Designing a small helical binder against a glycine-rich turn of DNA polymerase IV

The target is a bacterial DNA polymerase IV, or perhaps a single domain of it, and the site poses an awkward chemical problem. Its center is a loop rich in glycine and isoleucine that leads through a proline into a short helix. The glycines offer backbone but no side chains to grip, while the surroundings mix acidic side chains with basic ones. A binder has to satisfy exposed backbone, cover small greasy patches and place its charges with care.

Target sequence: MSYPIIDIEGIGPKFTKMLKKVGITQTKHLLDRGASKKGRKDLAKESGLKETQILKWTNMADLMRIRGVGEEYSELLEAAGVDTVKELRNRKPENLYDAMAAKNAKKKLVRQLPGPKQVKAWVAHAKKLKPVMTY
Starting binder sequence: VDRLEREIAAFERYVERQKARGRAEPLEDDDGQGFDGFLLGVRAYRELRRRGSAEARQYARYLRRQRRRMRRLLEQ

Backbone model:
């Protein structure tokens, strides 16, 4: 799945405009350019954005490749301590669900929690994805 | 004028009043989030809508999301 870049938490109108100037308007574009450390360094130089921000956003774009993980659930996953596909694939679904439920009870980040079966499907999908991020 | 436009306009005026009063940003300032980000988003949304651009939809989603988050934080 690919989304407009503004759907990434932390990217507002200002960063959307800056990324558009360098040809990045979708999460797939960010992932293509930001998957490698060299790519992130080059993008930072070209855009004027910080490499650490680019890394954070690229990890989020990677997470959003998971079926059913869009703008709404990617924020909740980050709050539950999952900000990379590598982390997601290594979580026990039941423990992840409990962590997400606890965070959403406090912050109300999503209107409806994902069901336990959906969380299990996310972890399974993360295990099947071809790793693209290098650090 | 649809419901989204009315909601945006109402919250835009609210944000402008909070800024005029010197209220602290309700969200962490991740590069223009919060009040300034919302106002910039409103300008971008209206310009794109005036031009008939489908890109306006992504800004509409952003504005609704940010309004909900700020209202949640300011009301707690």
């Amino acid at each position: 799945m690919s989304y407009p870049i503004i759907d990434i938490e932390g990217i507002g109108p200002k960063f959307t405009k800056m990324l558009k100037k360098v040809g990045i308007t979708q999460t797939k574009h960010l992932l293509d350019r930001g998957a490698s450390k060299k790519g992130r360094k080059d993008l930072a130089k070209e855009s004027g954005l910080k490499e650490t921000q680019i890394l954070k956003w690229t990890n989020m774009a990677d997470l959003m490749r998971i079926r059913g993980v869009g703008e709404e659930y990617s924020e909740l996953l980050e709050a539950a301590g999952v900000d990379t596909v590598k982390e997601l694939r290594n979580r026990k679904p039941e423990n992840l669900y409990d962590a997400m439920a606890a965070k959403n009870a406090k912050k109300k980040l999503v209107r409806q929690l994902p069901g336990p079966k959906q969380v299990k499907a996310w972890v399974a999908h993360a295990k099947k994805l071809k790793p693209v991020m290098t650090y | 004028v649809d419901r989204l436009e009315r909601e945006i306009a109402a919250f835009e005026r609210y944000v402008e009043r909070q800024k005029a009063r010197g209220r602290a940003e309700p969200l962490e300032d991740d590069d223009g989030q919060g009040f300034d980000g919302f106002l910039l988003g409103v300008r971008a949304y209206r310009e794109l809508r005036r031009r008939g651009s489908a890109e306006a939809r992504q800004y509409a989603r952003y504005l609704r999301r940010q309004r909900r988050r700020m209202r949640r934080l300011l009301e707690q």

The starting binder has 76 residues and works mostly through its third helix. There Tyr59 and Tyr62 cover target Ile6 and Pro13, while Arg61, Arg65 and Arg69 face the target's backbone and acids. Everything below, structures and effects alike, is computed by a prediction model; nobody has measured binding.

The first variant combines Arg61 to His and Arg69 to Lys, both on the third helix. Arg61 forms a salt bridge with target Asp7, and Arg69 forms them with target Glu9 and Glu75. Introducing both substitutions is predicted to leave binding to the target intact, so the current lead stays as it is. His61 hydrogen-bonds to Glu71 instead, and Lys69 keeps both salt bridges, probably because lysine preserves the positive charge.

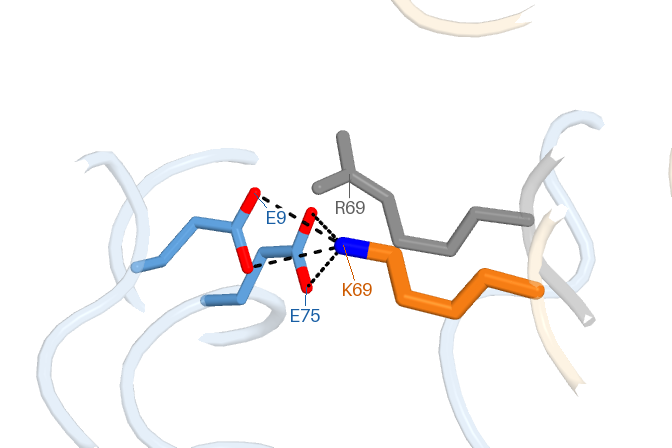
Arg69 to Lys beside target Glu9 and Glu75, with the old side chain in gray, the new one in orange and the target's residues in blue. In every panel, a dashed line is a polar contact in that particular model; the text goes by what most predictions agree on, which may be fewer bonds.

The next variant pairs Gly32 to Asp, in the loop before the second helix, with Gln58 to Pro on the third. Gly32 has no steady contact; Gln58 packs on target Pro4 and Ile6. With these substitutions, the binder may well bind the target more avidly, by prediction, and both are carried forward. The Asp32 side chain hydrogen-bonds to the backbone of Gly12, Lys14 and Phe15, while Pro58 keeps only Pro4. A short polar side chain where glycine had none is a likely reason, though the two changes are not separated.

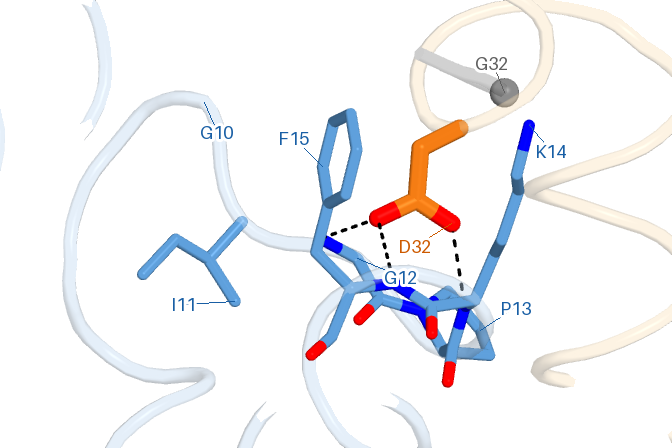
Gly32 to Asp, with target Gly10, Ile11, Gly12, Pro13, Lys14 and Phe15.

Now Glu12 to Ile, on the first helix, joins Gln33 to Tyr in the loop. Glu12 touches nothing steadily, whereas Gln33 packs on target Gly10 and hydrogen-bonds to its backbone. Carrying this pair, the binder is expected to attach to the target more firmly, and the pair enters the current lead. Ile12 is still without contact. Tyr33 keeps the Gly10 interactions, adds a hydrogen bond to Glu9 and packs on Glu9 and Ile11, perhaps because its ring covers more surface.

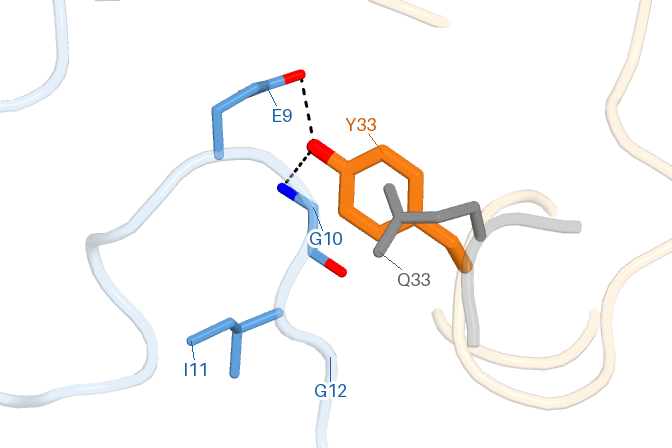
Gln33 to Tyr, with target Glu9, Gly10, Ile11 and Gly12.

Two aromatic replacements on the third helix follow, Tyr62 to Phe and Arg65 to Phe. Tyr62 packs on target Ile6, Gly12 and Pro13; Arg65 hydrogen-bonds to the backbone of Ile6, packs on Asp7 and Glu71 and pairs with Glu9. Introducing them is predicted to lower binding to the target, and the current lead stands. The pose shifts: Phe62 now packs on Gly10 through Pro13, and Phe65 on Glu9 and Gly10. Losing arginine's charge among acids may be part of the cost.

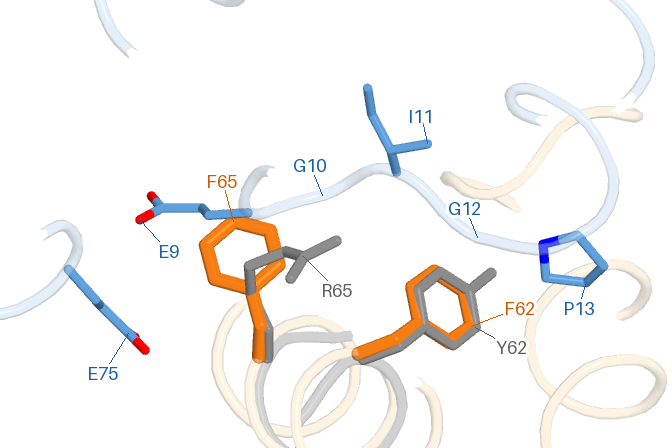
Tyr62 to Phe and Arg65 to Phe, the old binder laid onto the new pose, with target Glu9, Gly10, Ile11, Gly12, Pro13 and Glu75.

Asp36 to Glu and Arg51 to Ala both lie on the second helix, and neither original residue has a steady target contact. With these substitutions, the binder may well bind the target just as before, the model suggests, and the current lead is unchanged. The new residues make no contact either, which fits positions away from the interface.

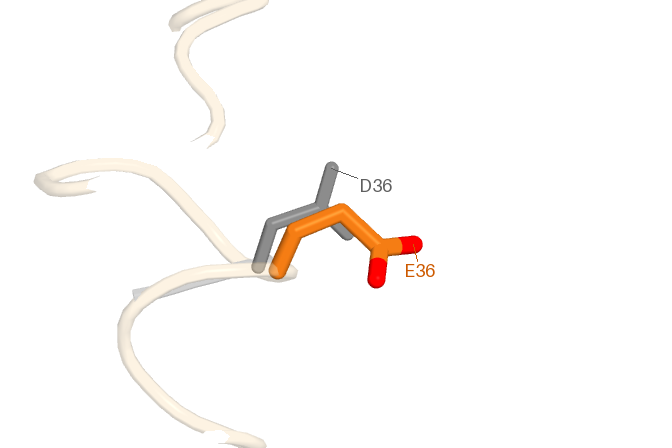
Asp36 to Glu, with no target residue close enough to be drawn.

Leu40 to Ile and Gly41 to Tyr are neighbors on the second helix. Leu40 packs on target Pro13, and Gly41 only just reaches it. Carrying these substitutions, the binder is predicted to attach to the target far less firmly, and neither is kept. The model finds no placement it trusts, so there are no new contacts to read. Tyrosine's bulk in place of glycine is a plausible cause, but the pair is not separated.

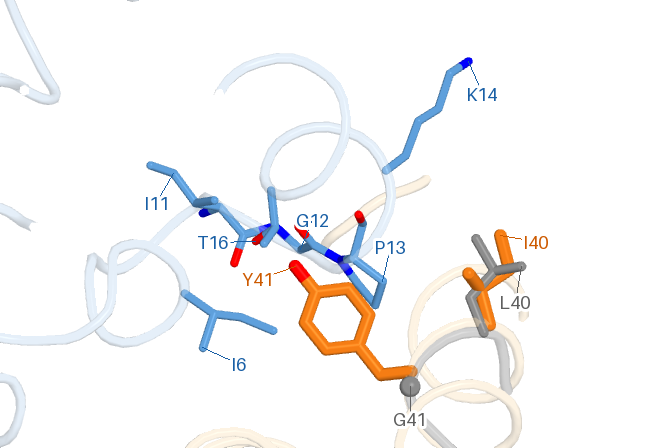
Leu40 to Ile and Gly41 to Tyr, the variant laid onto the earlier design's pose, with target Ile6, Ile11, Gly12, Pro13, Lys14 and Thr16.

Asp32 to Glu is tried together with Arg61 to Lys. Asp32 holds the backbone of Gly12, Lys14 and Phe15 and packs there and on Pro13; Arg61 pairs with Asp7. Introducing both is predicted to lower binding to the target, so the current lead remains. Yet Glu32 keeps all three hydrogen bonds, losing only Pro13, and Lys61 pairs with both Asp7 and Glu71. These contacts do not explain the drop.

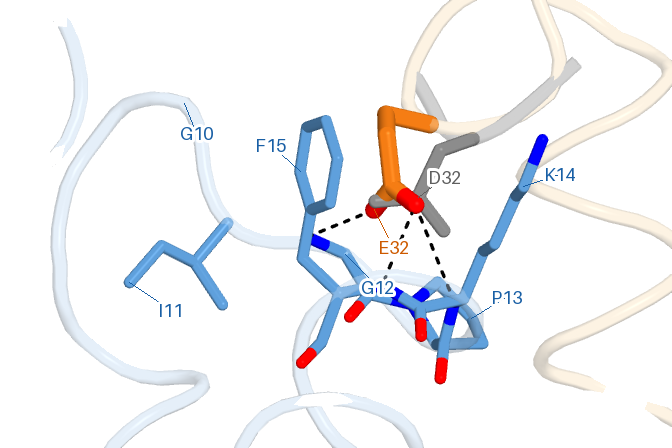
Asp32 to Glu, with target Gly10, Ile11, Gly12, Pro13, Lys14 and Phe15.

Asp32 changes again, this time to Gln, alongside Arg72 to Gln near the end of the third helix. Asp32 has the contacts just described, and Arg72 packs on target Lys108 and Leu109. With these substitutions, the binder may well bind the target less avidly, on the model's reckoning, and the current lead holds. Gln32 keeps a hydrogen bond only to the backbone of Gly12, and Gln72 hardly reaches Lys108. Both substitutions remove a charge, and both shed contacts, so either could contribute.

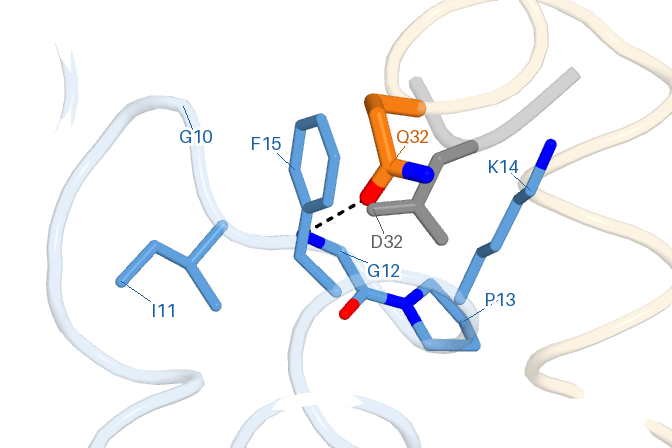
Asp32 to Gln, with target Gly10, Ile11, Gly12, Pro13, Lys14 and Phe15.

Tyr62 to Thr comes with Arg68 to Gln. Tyr62 packs on Ile6, Gly12 and Pro13, while Arg68 sits near target Arg111, like charge facing like. Carrying the two, the binder is predicted to attach to the target far less firmly, and neither is adopted. Thr62 packs only on Ile6 and hydrogen-bonds to its backbone; Gln68 has no steady contact, and Tyr33 loses its hydrogen bonds. Threonine is probably too small to replace the aromatic ring.

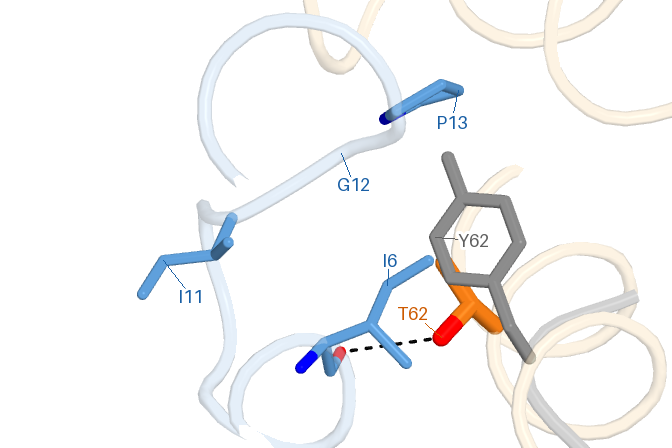
Tyr62 to Thr, with target Ile6, Ile11, Gly12 and Pro13.

The binder's own Ile8, on the first helix, becomes Val, and Leu40 becomes Glu. Ile8 has no steady contact; Leu40 packs on target Pro13. Introducing both is predicted to raise binding to the target, and both join the current lead. Val8 still touches nothing, and Glu40 still packs on Pro13, while Asp32 gives up its packing there. The contacts leave the gain unexplained.

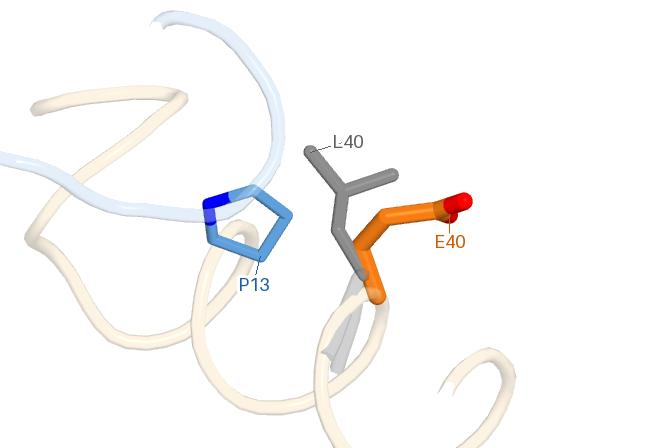
Leu40 to Glu, with target Pro13.

Pro58 to Leu and Arg68 to Glu are both on the third helix. Pro58 packs on target Pro4, and Arg68 remains near Arg111. With these substitutions, the binder may well bind the target less avidly, according to the model, and the current lead is kept. Leu58 still packs on Pro4, and Glu68 forms the salt bridge with Arg111 that its charge allows. Tyr33 loses its hydrogen bond to the Gly10 backbone, but the contacts give no clear reason for the decline.

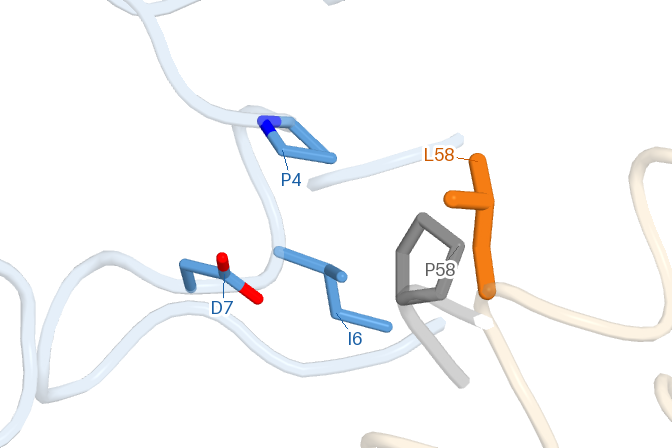
Pro58 to Leu, with target Pro4, Ile6 and Asp7.

Arg68 to Glu returns, now beside Tyr62 to Gln. Tyr62 still covers Ile6, Gly12 and Pro13, and Arg68 still faces Arg111. Carrying this pair, the binder is predicted to attach to the target far less firmly, and the current lead does not change. No trustworthy placement emerges. Since Glu68 keeps a defined pose in the previous variant, suspicion falls on Gln62, which lacks the aromatic ring.

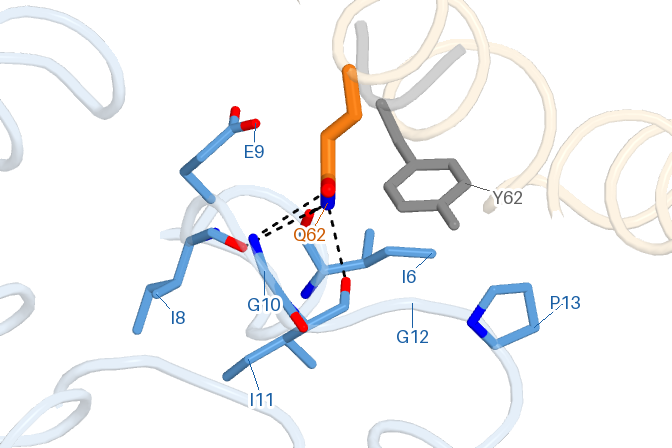
Tyr62 to Gln, with target Ile6, Ile8, Glu9, Gly10, Ile11, Gly12 and Pro13.

Glu40 to His is joined by Tyr59 to Arg. Glu40 packs on target Pro13, and Tyr59 on target Ile6. Introducing them is predicted to lower binding to the target sharply, and neither goes forward. Again the model cannot settle the complex. A charged arginine suits greasy Ile6 less well than an aromatic ring, which may matter here, although His40 could also contribute.

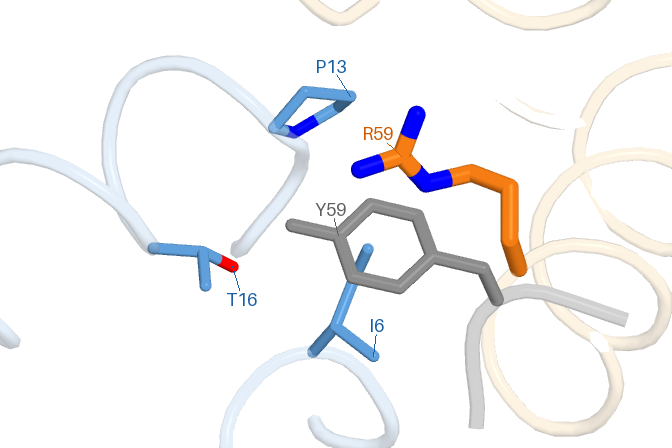
Tyr59 to Arg, with target Ile6, Pro13 and Thr16.

Asp31 to Phe, in the loop, is combined with Arg69 to Lys. Asp31 packs on target Lys14 and forms a salt bridge with it; Arg69 now has only a marginal contact with Glu9. With these substitutions, the binder may well bind the target less avidly, the prediction says, and the current lead stays. Phe31 packs on Lys14 but cannot pair with its charge, a likely cost. Lys69 does form a salt bridge with Glu9.

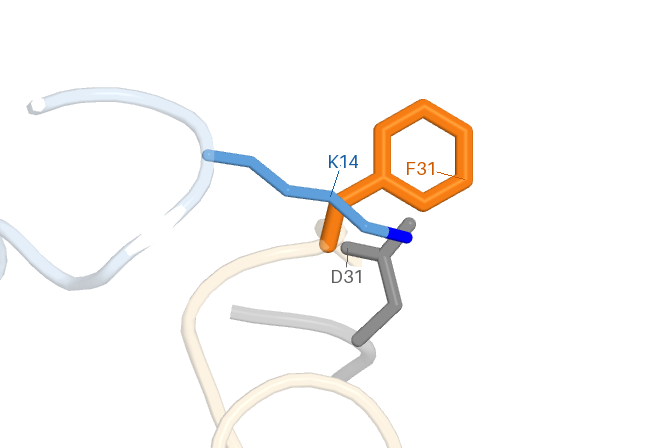
Asp31 to Phe, with target Lys14.

Gly37 to Phe and Gly41 to Asp both alter the second helix, where each glycine comes only marginally close to target Pro13. Carrying them, the binder is predicted to attach to the target far less firmly, and the current lead is retained. The model offers no dependable pose. Added side chains may crowd this close approach, though the pair cannot be split.

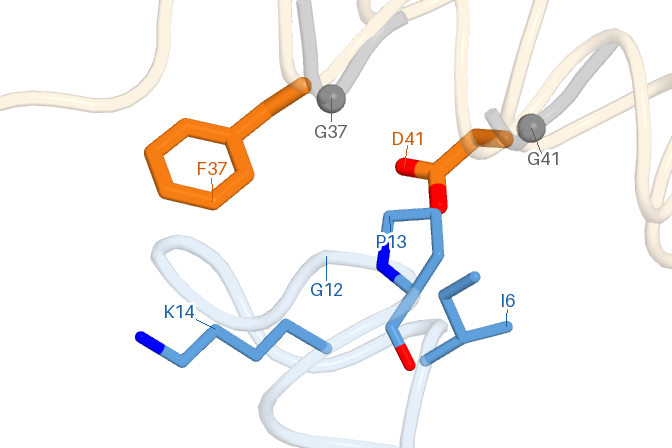
Gly41 to Asp and Gly37 to Phe, the variant laid onto the earlier design's pose, with target Ile6, Gly12, Pro13 and Lys14.

Asp32 to Arg reverses a charge, and Arg68 to Trp accompanies it. Asp32 hydrogen-bonds to the backbone of Gly12, Lys14 and Phe15; Arg68 sits by Arg111. Introducing both is predicted to lower binding to the target, so neither is carried on. Arg32 turns to the backbone of Ile6, Ile8 and Ile11 and pairs with Glu71, while Trp68 packs on Leu109 and Arg111. Even so, Asp31 loses its salt bridge with Lys14 and Tyr33 its hold on Gly10, perhaps because a positive charge fits poorly near Lys14.

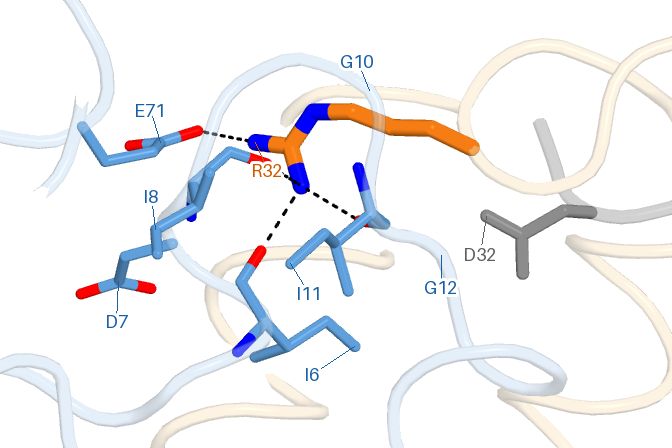
Asp32 to Arg, the old binder laid onto the new pose, with target Ile6, Asp7, Ile8, Gly10, Ile11, Gly12 and Glu71.

Asp31 to Leu and Arg61 to Asp each remove a residue that forms a salt bridge, the first with target Lys14 and the second with target Asp7. With these substitutions, the binder may well bind the target less avidly, in the model's estimate, and the current lead stands. Neither new residue has a steady contact, although Arg65 now pairs with Asp7. Losing two charge pairs, and placing acid near acid, is a reasonable explanation.

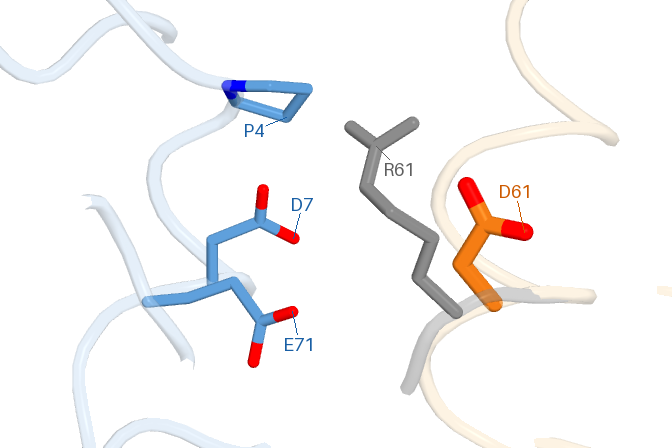
Arg61 to Asp, with target Pro4, Asp7 and Glu71.

Pro58 to Trp and Tyr62 to Val change the third helix once more. Pro58 packs on Pro4, and Tyr62 on Ile6, Gly12 and Pro13. Carrying both, the binder is predicted to attach to the target far less firmly, and neither is kept. Trp58 still packs on Pro4, but Val62 reaches only Ile6, probably because it is much smaller than tyrosine.

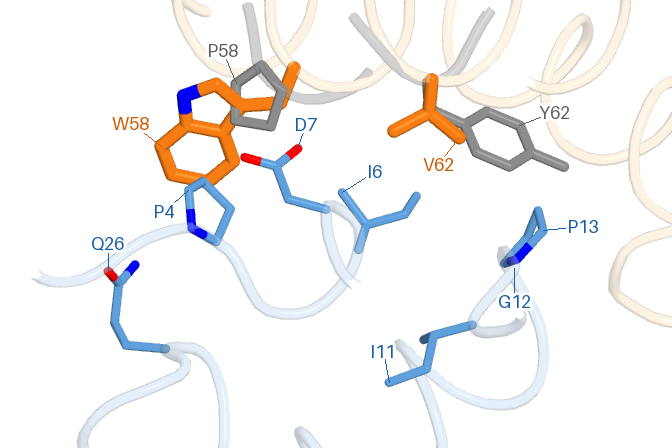
Tyr62 to Val and Pro58 to Trp, with target Pro4, Ile6, Asp7, Ile11, Gly12, Pro13 and Gln26.

The best design overall is therefore the lead set by Ile8 to Val and Leu40 to Glu, which also carries Glu12 to Ile, Gly32 to Asp, Gln33 to Tyr and Gln58 to Pro. It is predicted to bind far better than the start.

Final binder sequence: VDRLEREVAAFIRYVERQKARGRAEPLEDDDDYGFDGFLEGVRAYRELRRRGSAEARPYARYLRRQRRRMRRLLEQ

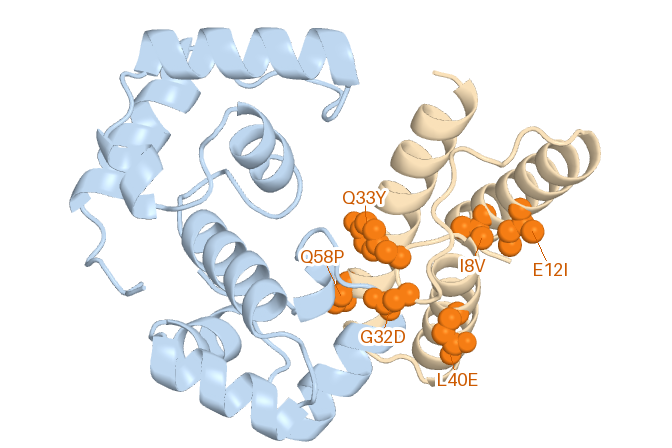
The whole final complex, with the target in pale blue, the binder in pale orange and the side chains that differ from the start as orange spheres.

What the predictions favor is a binder that meets the glycine-rich turn with polar and aromatic groups together. In the loop, Asp32 suits the backbone of Gly12, Lys14 and Phe15; Glu, Gln and Arg there all come out lower, each with a partner substitution. Asp31 supplies a negative charge for Lys14, and Tyr33 covers Glu9 through Ile11. On the third helix, position 62 calls for tyrosine: Phe accompanies a decline, and Thr, Gln and Val accompany large ones. Tyr59 appears to want its aromatic ring against Ile6, and Arg61 and Arg65 a positive charge near the acids, though the evidence comes from paired changes.

Pro58 is favored over the alternatives tried, again only in pairs. Position 40 accepts Leu or Glu against Pro13, for reasons the contacts do not show. It seems wise to avoid side chains at Gly37 and Gly41, and acid facing Asp7. Relieving the like charges at Arg68 and Arg111 looks attractive, yet no variant that does so is predicted to improve, so a sensible new contact is not enough by itself.